The target is a GntR family transcriptional regulator from Castellaniella.

Target sequence: MTDSDSARTGLASTGLASGTRTIVHDLRNKILDGILPPNLQLLQSEIAGQYGVSRIPVREALNQLKAEGLVTFKKNRGAFVASATLDELYESFDIRIALETYALRLAVPKYTADDLKELESIIDEYDESISPRAWRDLNLRFHLALYAPCARPRLLKLIEDNVLSNDRFVRTYVSLISGKTEPQKDHHKILDACAAGDVSLAVRILEDHINATRRALLNSNQELYSVHSGF

Starting nanobody, numbered sequentially along the chain: QVQLQESGGGLVQAGGSLRLSCAASGSISSLSQMTWYRQAPGKQREWVATMNANGNPFYASSVEGRFTLSRDNAKNTVYLQMNSLKPEDTAVYYCNLESIPGEYWGQGTQVTVSS

Backbone model:
């Protein structure tokens, strides 16, 4: 829990002024939630005007977000929401499949009644949720809870890091494009296979689910703009 | 301080069309996302469509192909064109603006689709 812990808490004492920390927190959450999409230009004067502050705390906030990998600076063009190439994003799903299907294969035989109850609780909360933000957060929670019983700390860390490094692309596009219904159908099927102890079926459904998410994400970017994809 | 005003709701027969407007007063950042939600009586609020800060529209599967977002920057207004309306589209439609800083909601506009 290194880089993800710092990003999640967002309030680790760094010596930043209280006003700057507030701007960092707000911008970070909006980047992670996809409200500020990849490749969006972040003009310091506009941000300063919107928060009613000078450019100094804004510049400090953007530098902190750069250190977190959420902002990049382009020569003579200023600050932008960080992006990934299409190839990088595509490959991240290959890595997800490789790591997560192996972790699930290890986890399913080790499930306890409490593990299955936790997974079912997450699915129930997802069924009852009313917002895309809640759907995204519960989707992430469900996937990580699936693997936790594999008891492979280094593997779980690699999975978490890979998922978190690209989470905002998935959170932005899955919640907006695919909606709630299709991912939740897959989640129910995965849980049923896991509860039955059917390792091979659970792995197959998970792989198909991850691939469906990749296709939805890439198709939405191609249909709108190849340039807008920020790839 | 931003205020949002929805308009364009009303009663329409199935198969008909309406255009909702969400007009913003005050200073609006180009760094903002606008979303339409709807809530039918006795049901939970449902996401309908979003225009992100880059100007890209996204739609719920239940409305894709029938609803279209557009924006008039000169009027600080986002429109939701709703075609091929169905009785299940009956709801109060809310405009949401997520900006820096802050989040804003309109009061809602009623859309009623008769069979």
């Amino acid at each position: 829990m290194t880089d993800s812990d710092s990003a999640r808490t967002g309030l680790a004492s760094t010596g930043l002024a209280s006003g700057t920390r507030t701007i960092v927190h707000d911008l970070r959450n909006k980047i992670l939630d996809g409200i500020l999409p990849p490749n969006l230009q972040l003009l310091q004067s506009e941000i300063a005007g919107q928060y009613g502050v000078s450019r100094i705390p804004v510049r400090e906030a953007l530098n902190q977000l750069k250190a977190e990998g959420l902002v990049t600076f382009k020569k003579n063009r200023g600050a932008f929401v960080a992006s990934a190439t299409l190839d990088e994003l595509y490959e991240s799903f290959d890595i997800r499949i490789a790591l997560e299907t192996y972790a699930l294969r290890l986890a399913v035989p080790k499930y306890t009644a409490d593990d299955l109850k936790e997974l079912e609780s997450i699915i129930d909360e997802y069924d009852e949720s009313i917002s895309p933000r809640a759907w995204r957060d519960l989707n992430l929670r469900f996937h990580l809870a699936l693997y936790a019983p594999c008891a492979r700390p280094r593997l779980l860390k690699l999975i978490e890091d890979n998922v978190l490094s690209n989470d905002r692309f998935v959170r932005t596009y899955v919640s907006l494009i695919s909606g709630k219904t299709e991912p939740q159908k897959d989640h129910h099927k995965i849980l049923d296979a896991c509860a039955a102890g059917d390792v091979s079926l659970a792995v197959r459904i998970l792989e198909d689910h991850i691939n469906a998410t990749r296709r939805a994400l890439l198709n939405s970017n191609q249909e709108l703009y190849s340039v807008h994809s920020g790839f | 301080q931003v205020q949002l005003q929805e308009s364009g709701g009303g009663l329409v027969q199935a198969g008909g069309s309406l255009r909702l407007s969400c007009a913003a007063s005050g200073s609006i950042s180009s760094l903002s996302q606008m979303t339409w939600y709807r809530q039918a009586p006795g049901k939970q609020r449902e996401w309908v469509a979003t225009m992100n800060a880059n100007g890209n529209p996204f739609y719920a599967s239940s409305v894709e192909g029938r609803f279209t977002l557009s924006r008039d920057n000169a009027k600080n207004t986002v429109y939701l064109q709703m075609n091929s309306l169905k009785p299940e589209d009956t709801a109060v439609y809310y405009c949401n603006l997520e900006s820096i800083p802050g989040e804003y909601w309109g009061q809602g506009t009623q859309v009623t689709v008769s069979s």

All structures and outcomes here are computed predictions, and none has been checked by experiment.

The first mutant changes E to Y at position 98 in CDR3, where the glutamate rests against target I35. Modelled in complex with the target, it is seemingly a much weaker binder than the start, which remains the reference. No reliable binding mode emerges, so the cause is a guess: the ring may be too bulky, or the negative charge may matter.

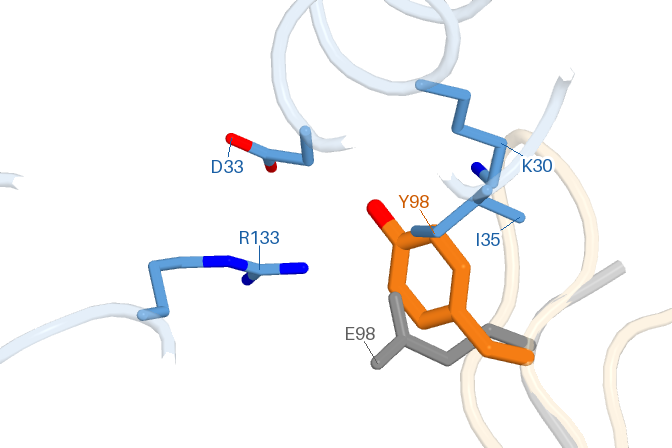
E to Y at position 98 near target K30, I35 and R133, with the old side chain gray, the new one orange and target residues blue. In every panel, a dashed line is a polar contact in that particular model; the discussion ignores those that don't recur across predictions.

Next come Q to E at position 33 in CDR1 and P to I at position 101 in CDR3, whose original residues touch target I35 and Y51, respectively. Once both are made, the predicted interaction is strengthened, and this becomes the reference. E33 keeps the I35 contact, while I101 covers target Q50 as well as Y51. Elsewhere, binder E98 gains a salt bridge to target K30, and binder N54 gains contact with target L40 and a hydrogen bond to the P38 backbone. Replacing a rigid proline may let CDR3 settle better, but neither mutation can be credited alone.

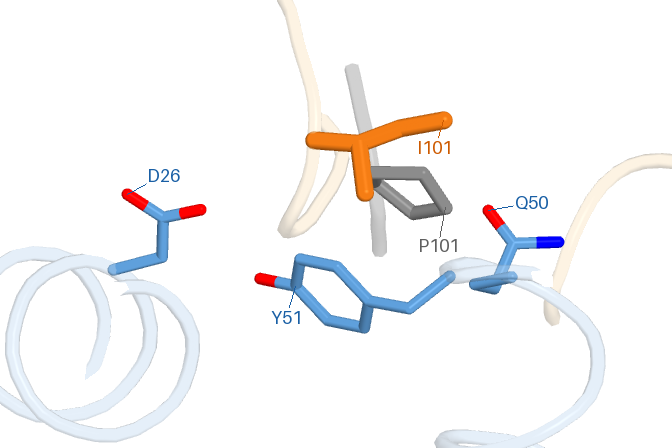
P to I at position 101, beside target D26, Q50 and Y51.

In CDR1, L to F at position 31 is paired with E to F at position 33. L31 lies against target L36, L40 and I47, and E33 against I35. The model suggests far lower affinity, with no dependable placement of the nanobody. Either ring could be crowding this patch.

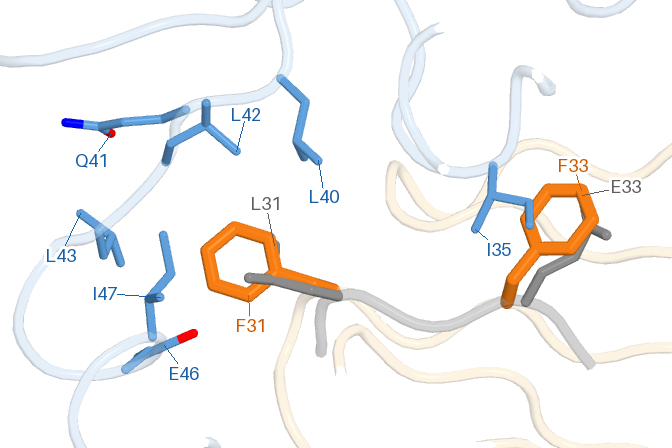
L to F at position 31 and E to F at position 33, near target I35, L40 and I47.

I to S at position 100 replaces a CDR3 residue nestled among target L27, L36, I47, Q50 and Y51. The modelled mutant appears to bind much more weakly, and its position is uncertain. Serine is probably too small and polar to cover this largely hydrophobic site.

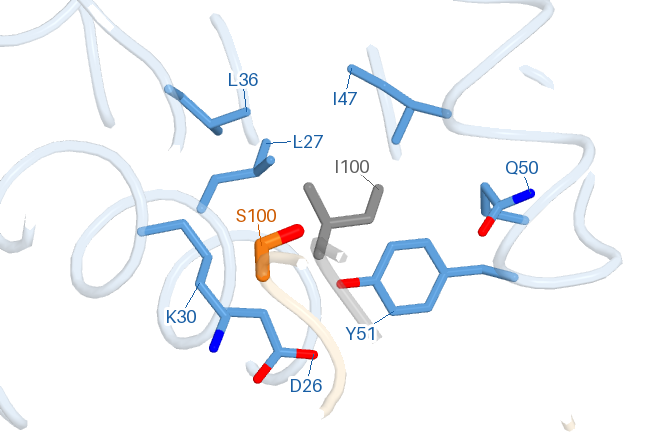
I to S at position 100, among target L27, L36, I47 and Y51.

A to W at position 53 alters a CDR2 contact with target P37 and L40. With tryptophan in place, the predicted interaction is severely undermined. No convincing complex forms, plausibly because an indole cannot fit where a methyl group sat.

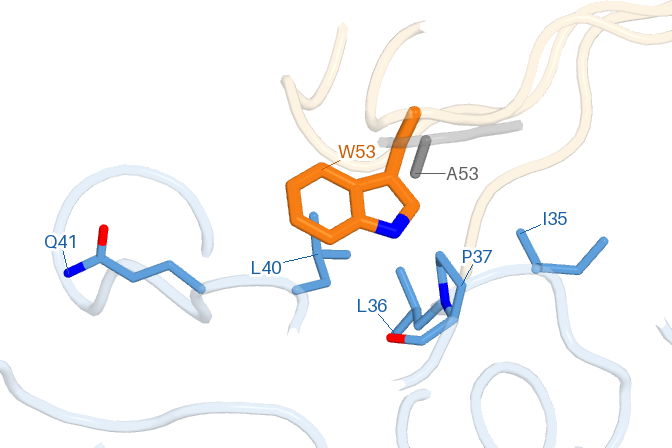
A to W at position 53, near target P37 and L40.

Another mutant combines S to L at position 99 with I to Y at position 101. S99 only grazes target K30 and Q50, while I101 leans on Q50 and Y51. The model puts affinity far below the reference and finds no trustworthy pose. Both mutations add bulk to CDR3, and either could be responsible.

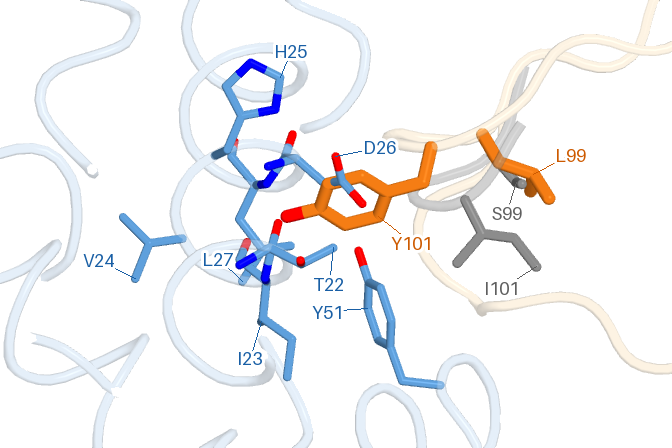
S to L at position 99 and I to Y at position 101, with target D26, L27 and Y51.

In CDR2, A to I at position 53 comes with N to S at position 56. A53 touches target P37 and L40, whereas N56 has no consistent partner. This mutant is modelled as a much weaker binder, without a settled orientation. Crowding at 53 would agree with the tryptophan result, though the serine may contribute.

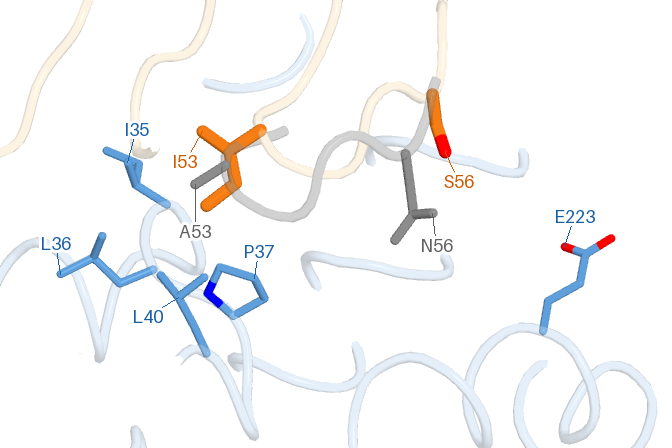
A to I at position 53 and N to S at position 56, with target P37, L40 and E223.

E to D at position 98 shortens a side chain that now forms salt bridges with target K30 and R133 and touches I35. After this mutation, the computed interaction is greatly weakened, and no clear binding mode remains. Since aspartate keeps the charge, glutamate's reach probably matters.

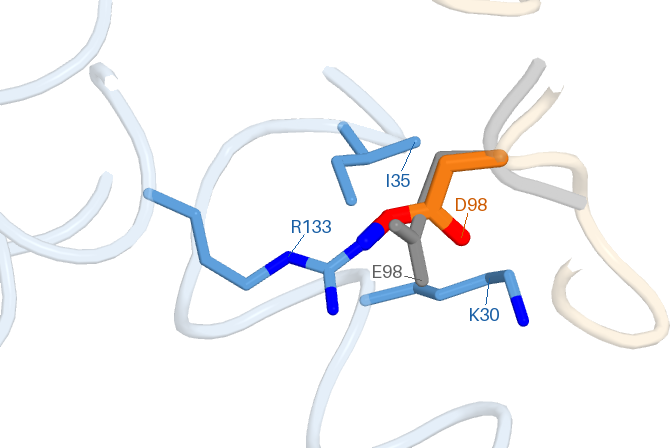
E to D at position 98, near target K30, I35 and R133.

N to L at position 54 replaces a CDR2 residue that touches target P37 and L40 and hydrogen-bonds to the P38 backbone. The model suggests higher affinity, making this the new reference. Leucine gives up the hydrogen bond but retains both packing partners. A nonpolar side chain likely suits them better, and avoids the cost of stripping water from an amide.

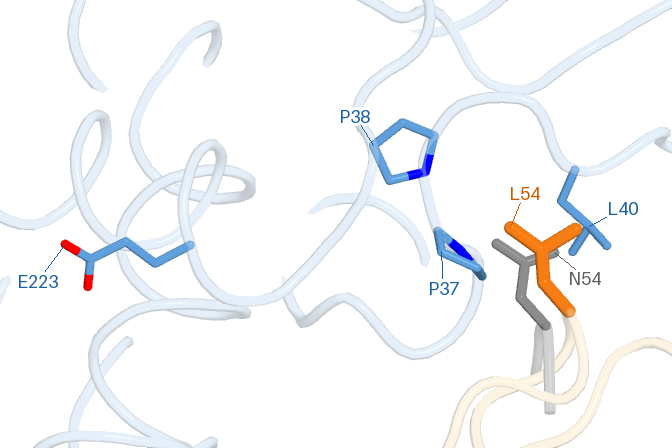
N to L at position 54, beside target P37, P38 and L40.

A to P at position 53 changes an alanine that, in this reference, contacts target L40. In the modelled complex, the mutant seems about equal as a binder and is not carried forward. Proline touches both P37 and L40, so its compact ring apparently fits where larger side chains may not.

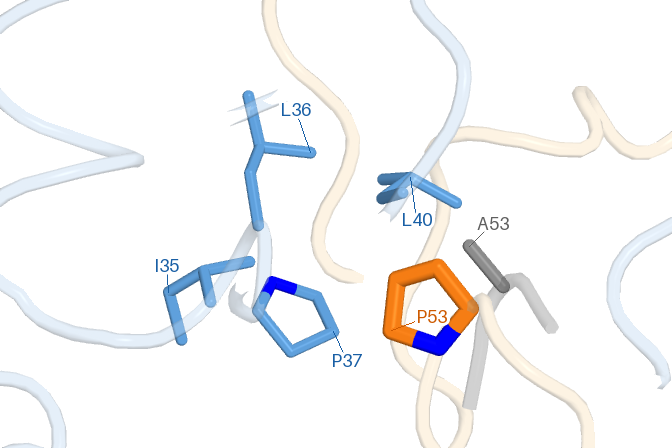
A to P at position 53, beside target P37 and L40.

L to N at position 31 puts an amide where leucine meets target L40 and I47. Once it is made, the predicted interaction is roughly preserved, and the reference stays. Asparagine only brushes the surrounding surface. Binder S29 and I100 lose their packing against target Q50, and binder S30 loses its backbone hydrogen bond to target E46. The contacts do not explain why these losses cost so little.

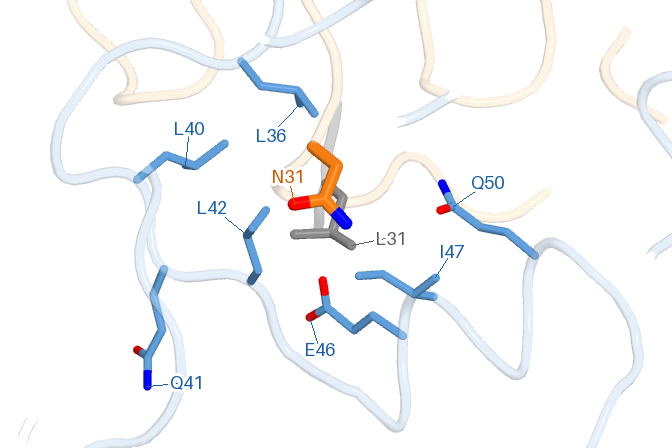
L to N at position 31, among target L40, E46, I47 and Q50.

S to R at position 27 affects a CDR1 residue with no lasting target contact. The model leaves affinity about where it was, so serine is kept. Arginine finds no steady partner either and probably faces solvent, although binder S29 stops packing against target Q50.

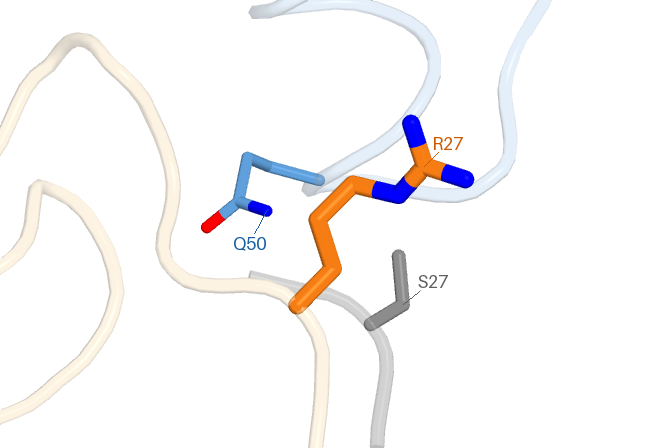
S to R at position 27, with target Q50.

S to N at position 30 changes a CDR1 residue that hydrogen-bonds to target E46 through both backbone and side chain. The modelled mutant seems to bind about as well, and the reference is unchanged. Only the backbone bond survives, while binder L31 picks up target L36. The hydroxyl's bond may be dispensable, or the added packing may offset its loss.

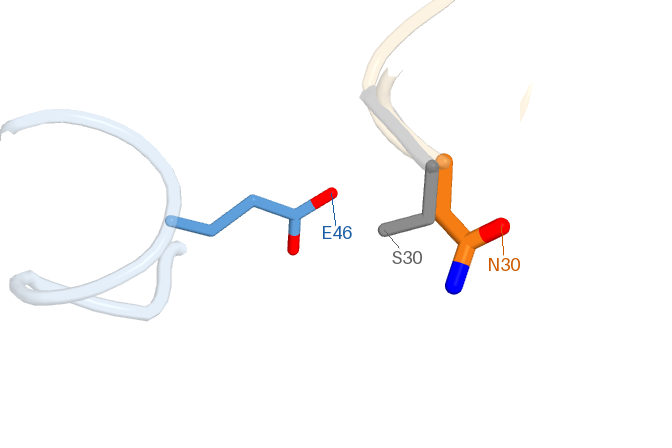
S to N at position 30, beside target E46.

L to K at position 31 again replaces the leucine lying against target L40 and I47. With lysine there, the predicted interaction is sharply undermined, and the nanobody cannot be placed reliably. Since neutral asparagine is tolerated, the likely problem is charge or extra length beside nonpolar residues.

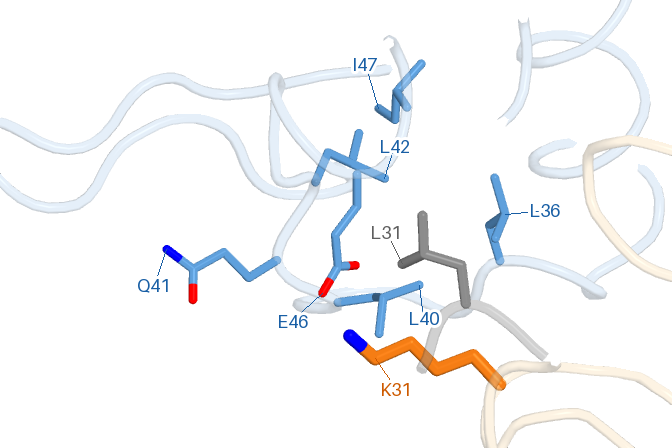
L to K at position 31, near target L36, L40, E46 and I47.

I to Y at position 101 is now made alone, at the contact with target Q50 and Y51. The model suggests much lower affinity and gives no well-defined complex. The ring may be too large here. Tyrosine could therefore account for the earlier result with leucine at 99, whose own effect remains unknown.

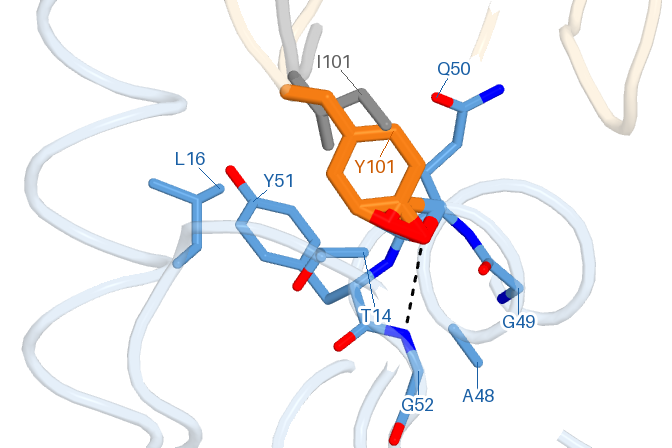
I to Y at position 101, with target G49, Q50 and Y51.

N to L at position 56 changes a CDR2 residue that still lacks a regular partner. Modelled with the target, this mutant is seemingly a stronger binder and becomes the reference. Leucine makes only glancing contact with target E223 and L224, and binder E98 loses its salt bridge to target R133. A little nonpolar burial may help, but the contacts do not clearly explain the gain.

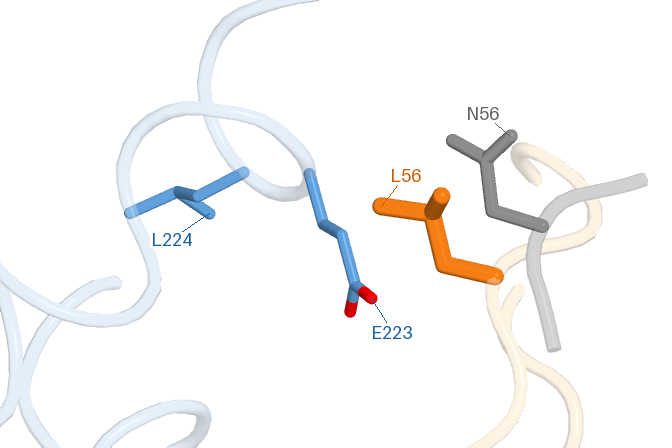
N to L at position 56, near target E223 and L224.

That mutant is the best design overall and is predicted to be far better than the start. It carries Q to E at position 33, N to L at positions 54 and 56, and P to I at position 101.

Final sequence: QVQLQESGGGLVQAGGSLRLSCAASGSISSLSEMTWYRQAPGKQREWVATMNALGLPFYASSVEGRFTLSRDNAKNTVYLQMNSLKPEDTAVYYCNLESIIGEYWGQGTQVTVSS

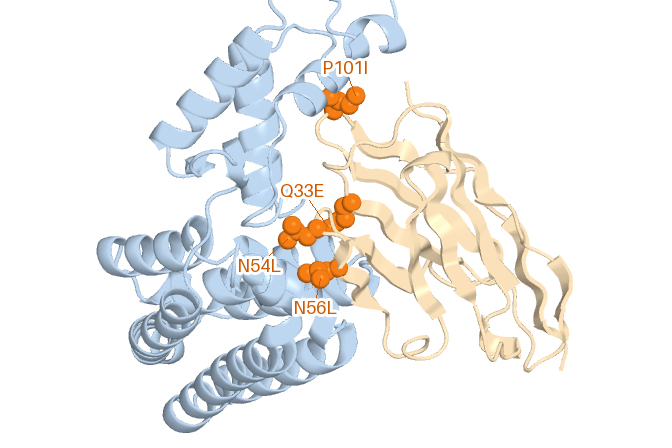
The whole final complex, with the target pale blue, the binder pale orange and side chains that differ from the start as orange spheres.

The predictions favor a binder that meets this target with aliphatic side chains of modest size. Binder I100 covers target L27, L36, I47, Q50 and Y51, with I101 alongside. Against the target loop bearing P37 and L40, they favor a compact alanine or proline at binder position 53 and leucine at 54. Leucine is also preferred to asparagine at 56, while 31 accepts either.

Polar contacts surround this core in the confidently modelled final complex: binder E98 pairs with target K30, binder E33 with target R133, and binder S29 and S30 hydrogen-bond to target E46. Binder W47 and F58 add aromatic packing around target L176, though neither is varied here.

The predictions argue against serine at 100, aspartate at 98, lysine at 31, and large aromatic rings at 53, 98 or 101, or at 31 and 33 together.